Designing a nanobody against bacterial ATP synthase subunit delta

The target, bacterial ATP synthase subunit delta: MHTTKAARRYATALLELAKERDELEEILEDIKLVQNTLKDSKELVTFLRSPVIKFDDKAAVLEKLFFDKFQEPTRLFVKLVARKDRINLLDQITDAFIQLYKKHVGIITVDVFVAEEISDEQRQLLHQKLEDKTQKKVELNVTVDASLKGGMAVRIDDTVIDGTVKHQLAKLEESLLSTVVE

The starting nanobody, numbered sequentially rather than by an antibody scheme: QVQLQESGGGLVQPGGSLRLSCAASGRTKLSPAVGWFRQAPGKGREFVASIRRRYGITDYTDSVKGRFTISRDNAKNTMYLQMNNLKPEDTATYYCARRRPFAESNYPDDYEHWGQGTQVTVSS

Computed backbone of the complex, before any changes:
């Protein structure tokens, strides 16, 4: 998801607060709850993005939906975002936070597209090879796409990858395409 | 660094009970979920039970449903597995582990920070 510079600034501030309070994983769970709720409700997204709805009303709705489930830093953060009239960025802020979290802990996302379903054993082996080659934690997503006509396509999350890492991942991608994972 | 430590294993007769504990040390959190796996000699690690931090949602492998109960105490940063009506086929080394962020399965590769294990032996 494309995020604005402002959304990334708010997400960075939340990440630093979460690290300071030693609540990083708890706050991640709060942010995942918000993200999933927004994905499931276009009505809520439209409400939060409306330029005519006052920040107090937006904050009141978020309070009712989430605050009994949130850690205190998450509550304070949402109130701050609302007070700054930036709730319209909430979906972008949550996405940016998750990307910053993944960068902080060294997680990369690898999407693999295959023509036919792979076994659990093949998936485990692929996952292990990807972690060995990248030296990062890998979130592996495997999707069947019959249009590939017997091939495999690999998409690697490069939002945090520099040129030397990109080269290493290109070599890994080539290796995976030339060899069936045993 | 996350450190998980199992305890509570032992020798018990068929039909007996044991309670396993999984304690996280340091600043480790049992989030997003924690689970128990077991490994009998010559076999891979088998999922036994898991519990999520949020809402306490549990999942169990079929062979232990109704006999085992997983629980957690967030204040003590500890997870428990109450094992009742134990059978010889429950004999294994039991491990606890934390589920990786963003993982949603109970496959072993979706779990990390494995403990060293505690032996459970069920024999007459």
């Amino acid at each position: 998801m494309h995020t604005t510079k402002a959304a990334r600034r708010y997400a960075t501030a939340l990440l630093e607060l979460a690290k300071e309070r030693d609540e990083l994983e708890e706050i991640l769970e709060d942010i995942k709850l918000v993200q999933n709720t927004l994905k499931d409700s276009k009505e809520l997204v439209t409400f939060l993005r409306s330029p005519v709805i006052k920040f107090d009303d937006k904050a009141a709705v978020l309070e009712k939906l989430f605050f009994d489930k949130f850690q205190e830093p998450t509550r304070l953060f949402v109130k701050l975002v609302a007070r700054k009239d930036r709730i319209n960025l909430l979906d972008q802020i949550t996405d940016a936070f998750i990307q910053l979290y993944k960068k902080h802990v060294g997680i990369i996302t690898v999407d693999v597209f295959v023509a036919e379903e792979i076994s659990d054993e093949q998936r485990q082996l692929l996952h292990q090879k990807l972690e060995d080659k990248t030296q990062k934690k890998v979130e592996l997503n495997v999707t069947v796409d019959a249009s590939l006509k017997g091939g495999m396509a690999v998409r690697i999350d490069d939002t945090v990858i520099d040129g030397t890492v990109k080269h290493q991942l290109a070599k890994l991608e080539e290796s995976l395409l030339s060899t069936v994972v045993e | 660094q996350v450190q998980l430590q199992e305890s509570g294993g032992g020798l018990v007769q068929p039909g007996g009970s044991l309670r396993l504990s999984c304690a996280a040390s340091g600043r480790t959190k049992l989030s997003p979920a924690v689970g128990w796996f077991r490994q009998a000699p010559g076999k891979g690690r088998e999922f036994v039970a898991s519990i999520r931090r949020r809402y306490g949602i549990t999942d169990y492998t079929d062979s232990v449903k109704g006999r085992f109960t997983i629980s957690r105490d967030n204040a003590k940063n500890t997870m428990y597995l109450q094992m009742n009506n134990l059978k010889p086929e429950d004999t294994a080394t039991y491990y606890c582990a934390r589920r990786r962020p963003f993982a949603e399965s109970n496959y072993p590769d979706d779990y990390e920070h494995w403990g060293q294990g505690t032996q459970v032996t069920v024999s007459s």

All structures and effects on binding here are computed rather than measured, and each outcome reflects how a predicted interface scores.

1. What happens when the binder takes Y55Q/R100M/F102L/E112S? The variant scores below the starting design, which remains the template, the best design so far. In the template, binder Tyr55 rests on target Lys69, while binder Arg100 and Glu112 form salt bridges with target Glu131 and Lys137. Binder Phe102 sits in a pocket that includes target Leu28, Ile98 and Tyr101. The variant cannot be placed reliably, and no single change can be blamed.

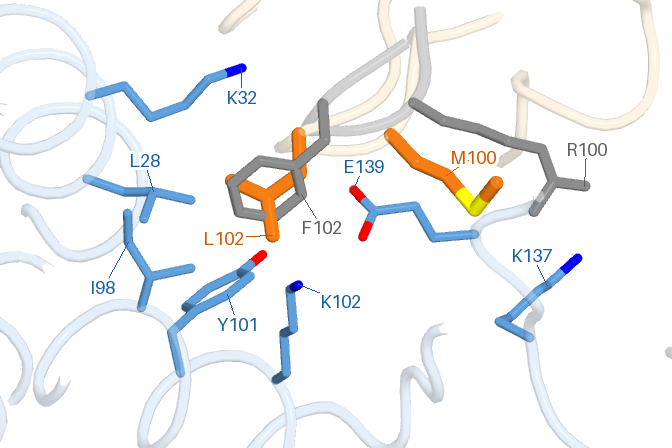
F102L and R100M near target Leu28, Tyr101 and Lys137, with old side chains gray, new ones orange and target residues blue. Only one of the repeated predictions is pictured each time, with dashes for its possible hydrogen bonds; the description keeps to bonds found in a majority of the models.

2. How does the CDR3 charge reversal E112K fare? It scores far below the template. Binder Glu112 pairs with target Lys137, so lysine probably turns an attraction into a repulsion, although there is no dependable pose to confirm this.

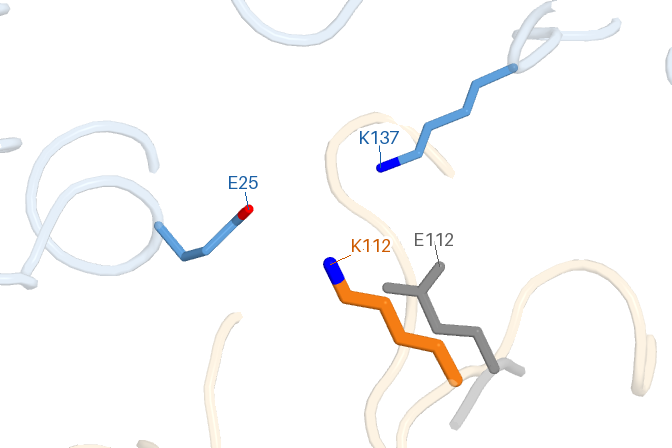
E112K with target Glu25 and Lys137.

3. What does K29N do in CDR1? This change is predicted to be deleterious. Binder Lys29 lies against target Glu26 and forms a salt bridge that neutral asparagine cannot make. Where the asparagine would sit is uncertain.

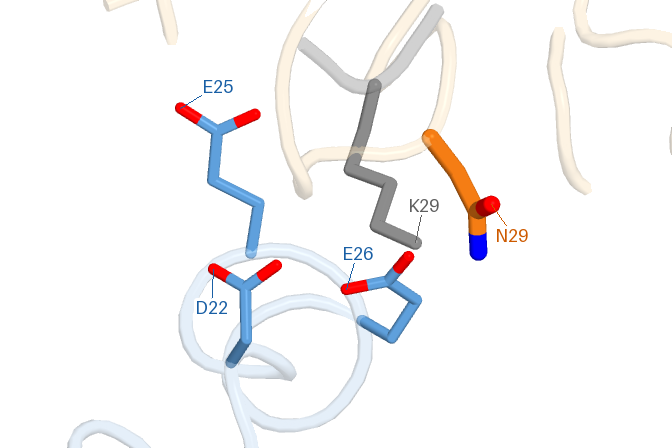
K29N laid onto the template's pose, with target Asp22, Glu25 and Glu26.

4. What about E112D, which keeps the negative charge? It scores below the template, and its pose is unresolved. Aspartate is one carbon shorter than glutamate, so reach may matter as well as charge for pairing with target Lys137.

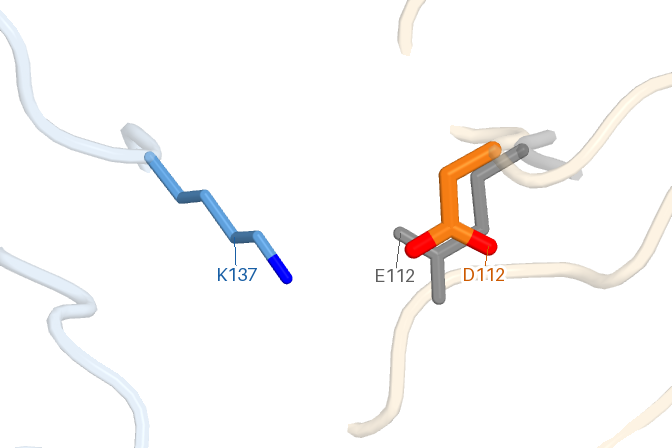
E112D with target Lys137.

5. How does R53K in CDR2 compare? The prediction is deleterious. Binder Arg53 leans on target Glu26. Lysine keeps the charge but lacks arginine's broad, flat tip, which might matter here, though its contacts cannot be modelled with confidence.

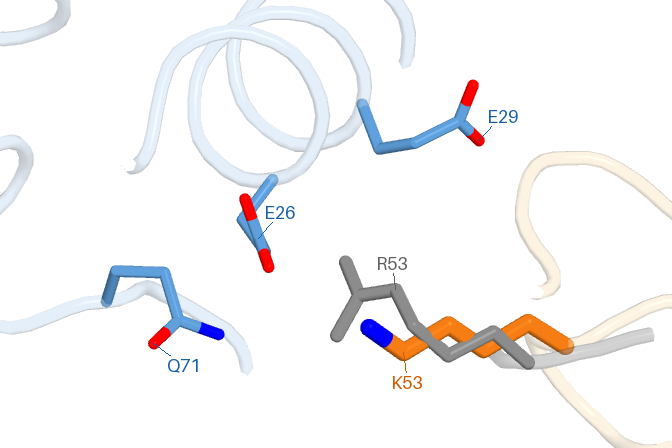
R53K with target Glu26, Glu29 and Gln71.

6. What is the effect of R100H in CDR3? The variant scores below the template and has no reliable placement. Histidine is shorter than arginine and mostly uncharged, so it probably gives up the salt bridge to target Glu131.

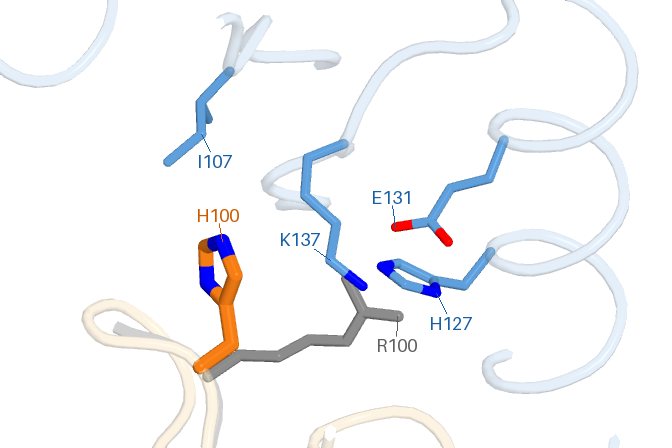
R100H with target Ile107, His127, Glu131 and Lys137.

7. What comes of combining P32G/R53W/Y55D/F102L? The set is predicted to be about neutral, and the template stays. Binder Gly32 only grazes target Glu29, where proline packed, and binder Trp53 and Asp55 lose the contacts with target Glu26 and Lys69. Binder Leu102 still occupies the pocket. Among other shifts, binder Asp109 gains a salt bridge to target Arg123, so gains and losses may cancel.

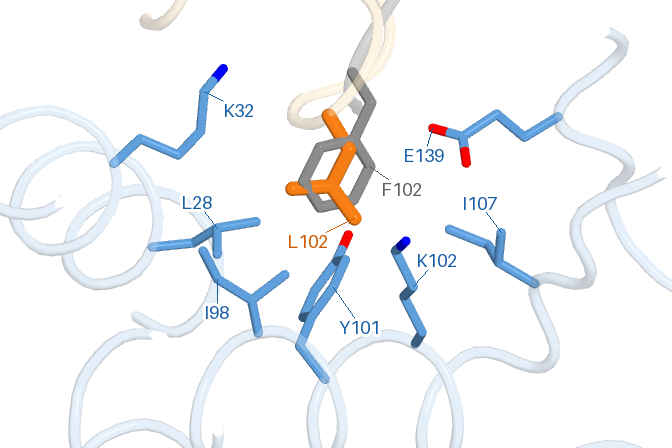
F102L among target Leu28, Lys32, Ile98, Tyr101 and Lys102.

8. Where does R54F/Y55H/R98Y/E112S land? It scores below the template. The changes remove the binder's salt-bridge partners for target Asp30, Glu25 and Lys137, and alter the ring lying on target Lys69. Phenylalanine also cannot copy binder Arg54's hydrogen bonds to the target backbone at Glu29 and Lys69. Lost polar pairing is a plausible cause, but the pose is uncertain and the effects cannot be separated.

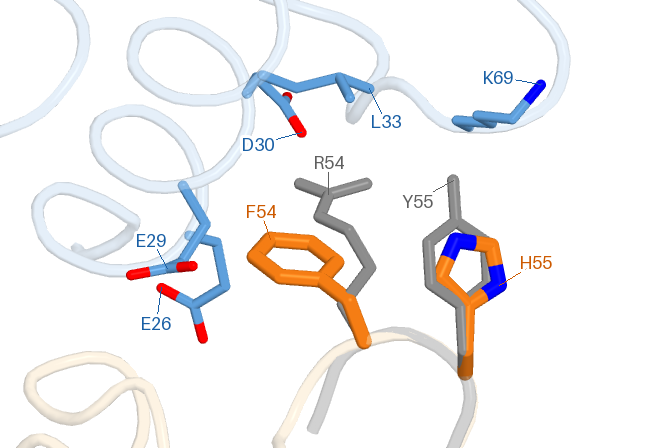
R54F and Y55H laid onto the template's pose, with target Glu29, Asp30 and Lys69.

9. What does P32L do in CDR1? It is predicted to be deleterious. Binder Pro32 sits against target Glu29. Leucine is bulkier and leaves the backbone freer, either of which could disturb the loop, though no trustworthy pose is available to check.

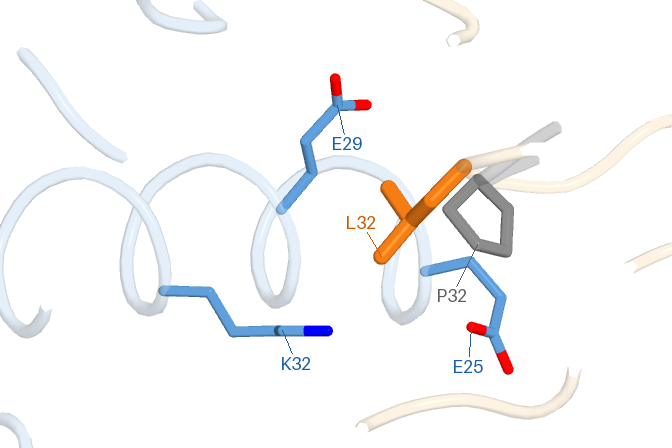
P32L with target Glu25, Glu29 and Lys32.

10. How does a small polar residue fare in R100S? This variant scores below the template, with its placement unresolved. Serine, like histidine, lacks arginine's length and firm positive charge, suggesting that the link to target Glu131 is useful.

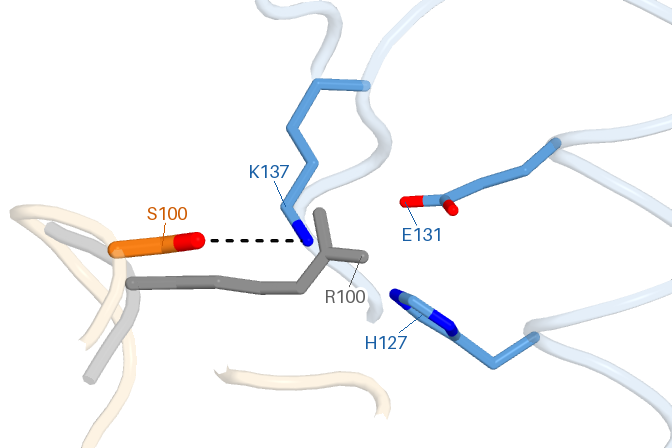
R100S with target His127, Glu131 and Lys137.

11. What follows from R53K/R54I/F102H/Y107G? The combination scores far below the template. It removes binder Arg54's polar network and binder Tyr107's hydrogen bond to target Asp120, and puts a more polar ring at the pocket position. R53K is already unfavorable alone. The share of the other changes is unknown, as are the new contacts.

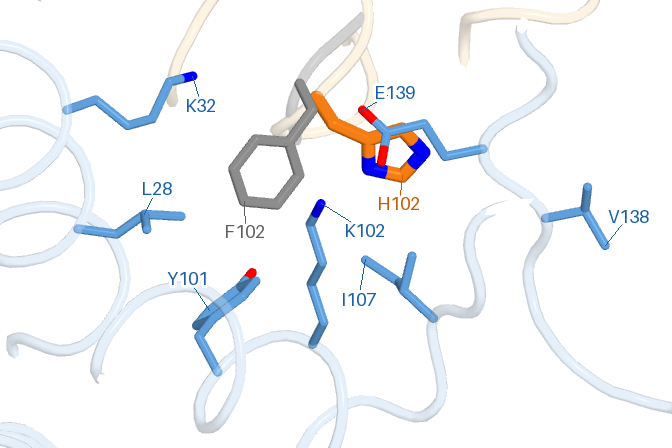
F102H laid onto the template's pose, with target Leu28, Tyr101, Lys102 and Ile107.

12. What does F102L do by itself? It is predicted to be beneficial, and the variant becomes the template. Leucine touches fewer residues than phenylalanine, but stays against target Leu28, Tyr101 and Lys102 and adds a hydrogen bond from its backbone to target Lys32. Binder Glu104 and Arg54 gain salt bridges to target Lys32 and Glu29, respectively. The smaller hydrophobic side chain may let CDR3 settle better, a benefit apparently masked by the accompanying changes in trials 1 and 7.

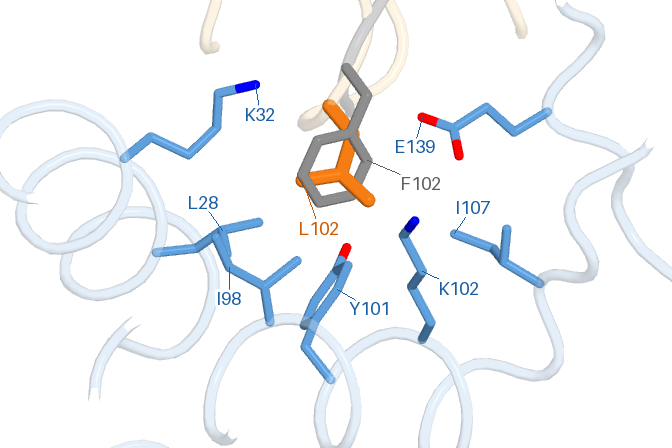
F102L among target Leu28, Lys32, Ile98, Tyr101 and Lys102.

13. How does S31V in CDR1 fare? It scores above the template and is carried forward. Binder Ser31 only brushes target Glu25 and Glu29, whereas valine packs against Glu25. Even an acidic surface exposes nonpolar carbons, and valine's methyl groups may make use of them.

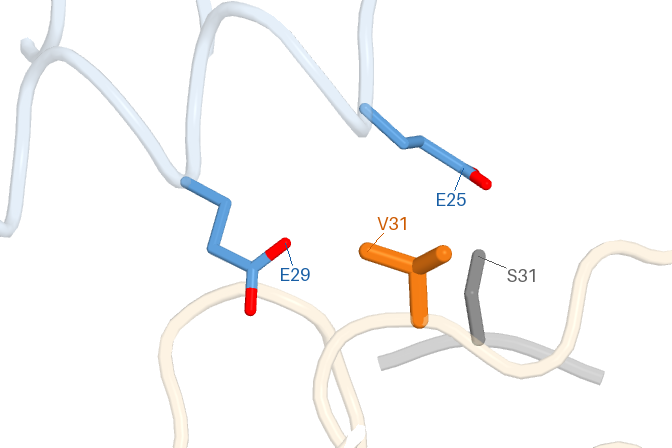
S31V with target Glu25 and Glu29.

14. What happens with R52Y in CDR2? The change is predicted to be deleterious and is dropped. Neither side chain touches the target consistently. Farther away, binder Pro108 and Asp109 lose their packing against target Asp120 and Arg123, while other CDR3 contacts form. The contacts do not clearly explain the result.

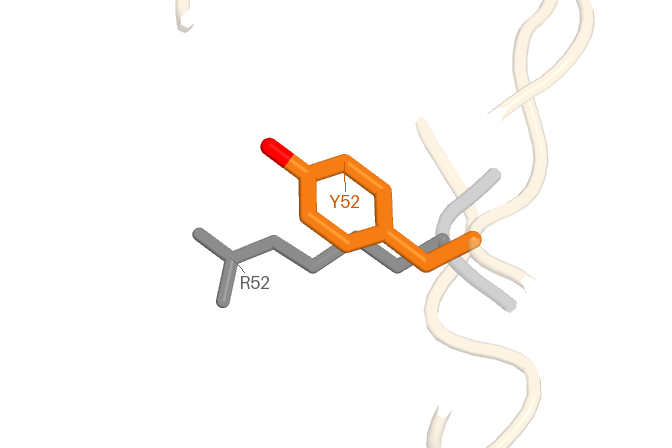
R52Y, with no target residue close enough to be drawn.

15. What is the outcome of K29I/Y55W/E104D/S105G? The variant scores above the template and replaces it. Binder Ile29 gives up lysine's contacts with target Asp22 and Glu26, but binder Arg27 picks up a similar hydrogen bond and salt bridge, perhaps a compensation that K29N lacks. Binder Trp55 lies on target Lys69, as tyrosine did, and now hydrogen-bonds to its backbone. Binder Asp104 keeps the salt bridge to target Lys32, and binder position 105 has no stable contact before or after. No one change can take the credit.

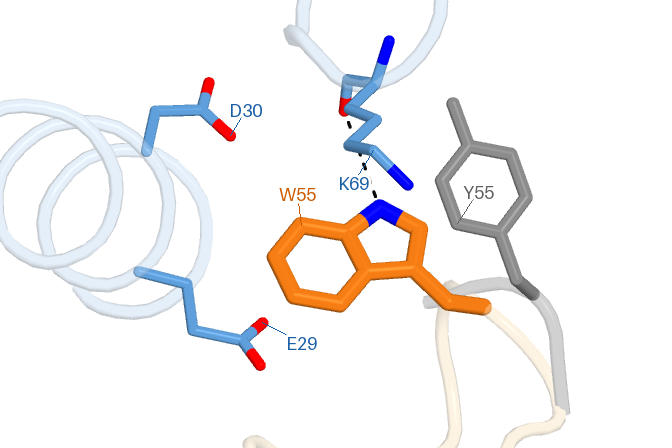
Y55W with target Glu29, Asp30 and Lys69, the old binder laid onto the new pose.

The best design carries K29I/S31V/Y55W/F102L/E104D/S105G. It scores far above the start, and its interface is predicted with moderate confidence.

Its sequence: QVQLQESGGGLVQPGGSLRLSCAASGRTILVPAVGWFRQAPGKGREFVASIRRRWGITDYTDSVKGRFTISRDNAKNTMYLQMNNLKPEDTATYYCARRRPLADGNYPDDYEHWGQGTQVTVSS

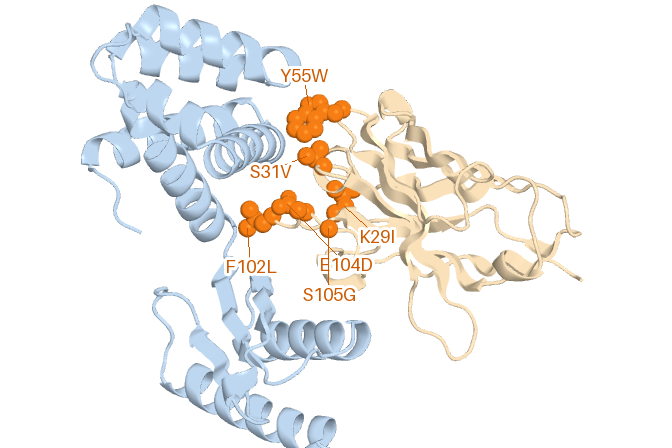
The final complex, with the target pale blue, the binder pale orange and side chains that differ from the start as orange spheres.

Against this target, the predictions favor a compact hydrophobic anchor surrounded by matched charges. Leucine at binder position 102 suits the pocket around target Leu28 and Tyr101, and valine at binder position 31 suits the surface at target Glu25. Each is supported by a single change.

The target's acidic stretch from Asp22 to Asp30 is met by binder Arg27, Arg52 and Arg54, while target Lys32, Arg123 and Lys137 pair with acids at binder positions 104, 109 and 112. An aromatic residue at binder position 55 covers target Lys69, although tryptophan is tested only alongside other changes.

The predictions also favor keeping binder Pro32, Arg52, Arg53 and Arg100, though the last two have no steady contact in the final model. They argue against shortening binder Glu112 or removing salt-bridge partners without compensation, and most strongly, among single changes, against putting lysine opposite target Lys137.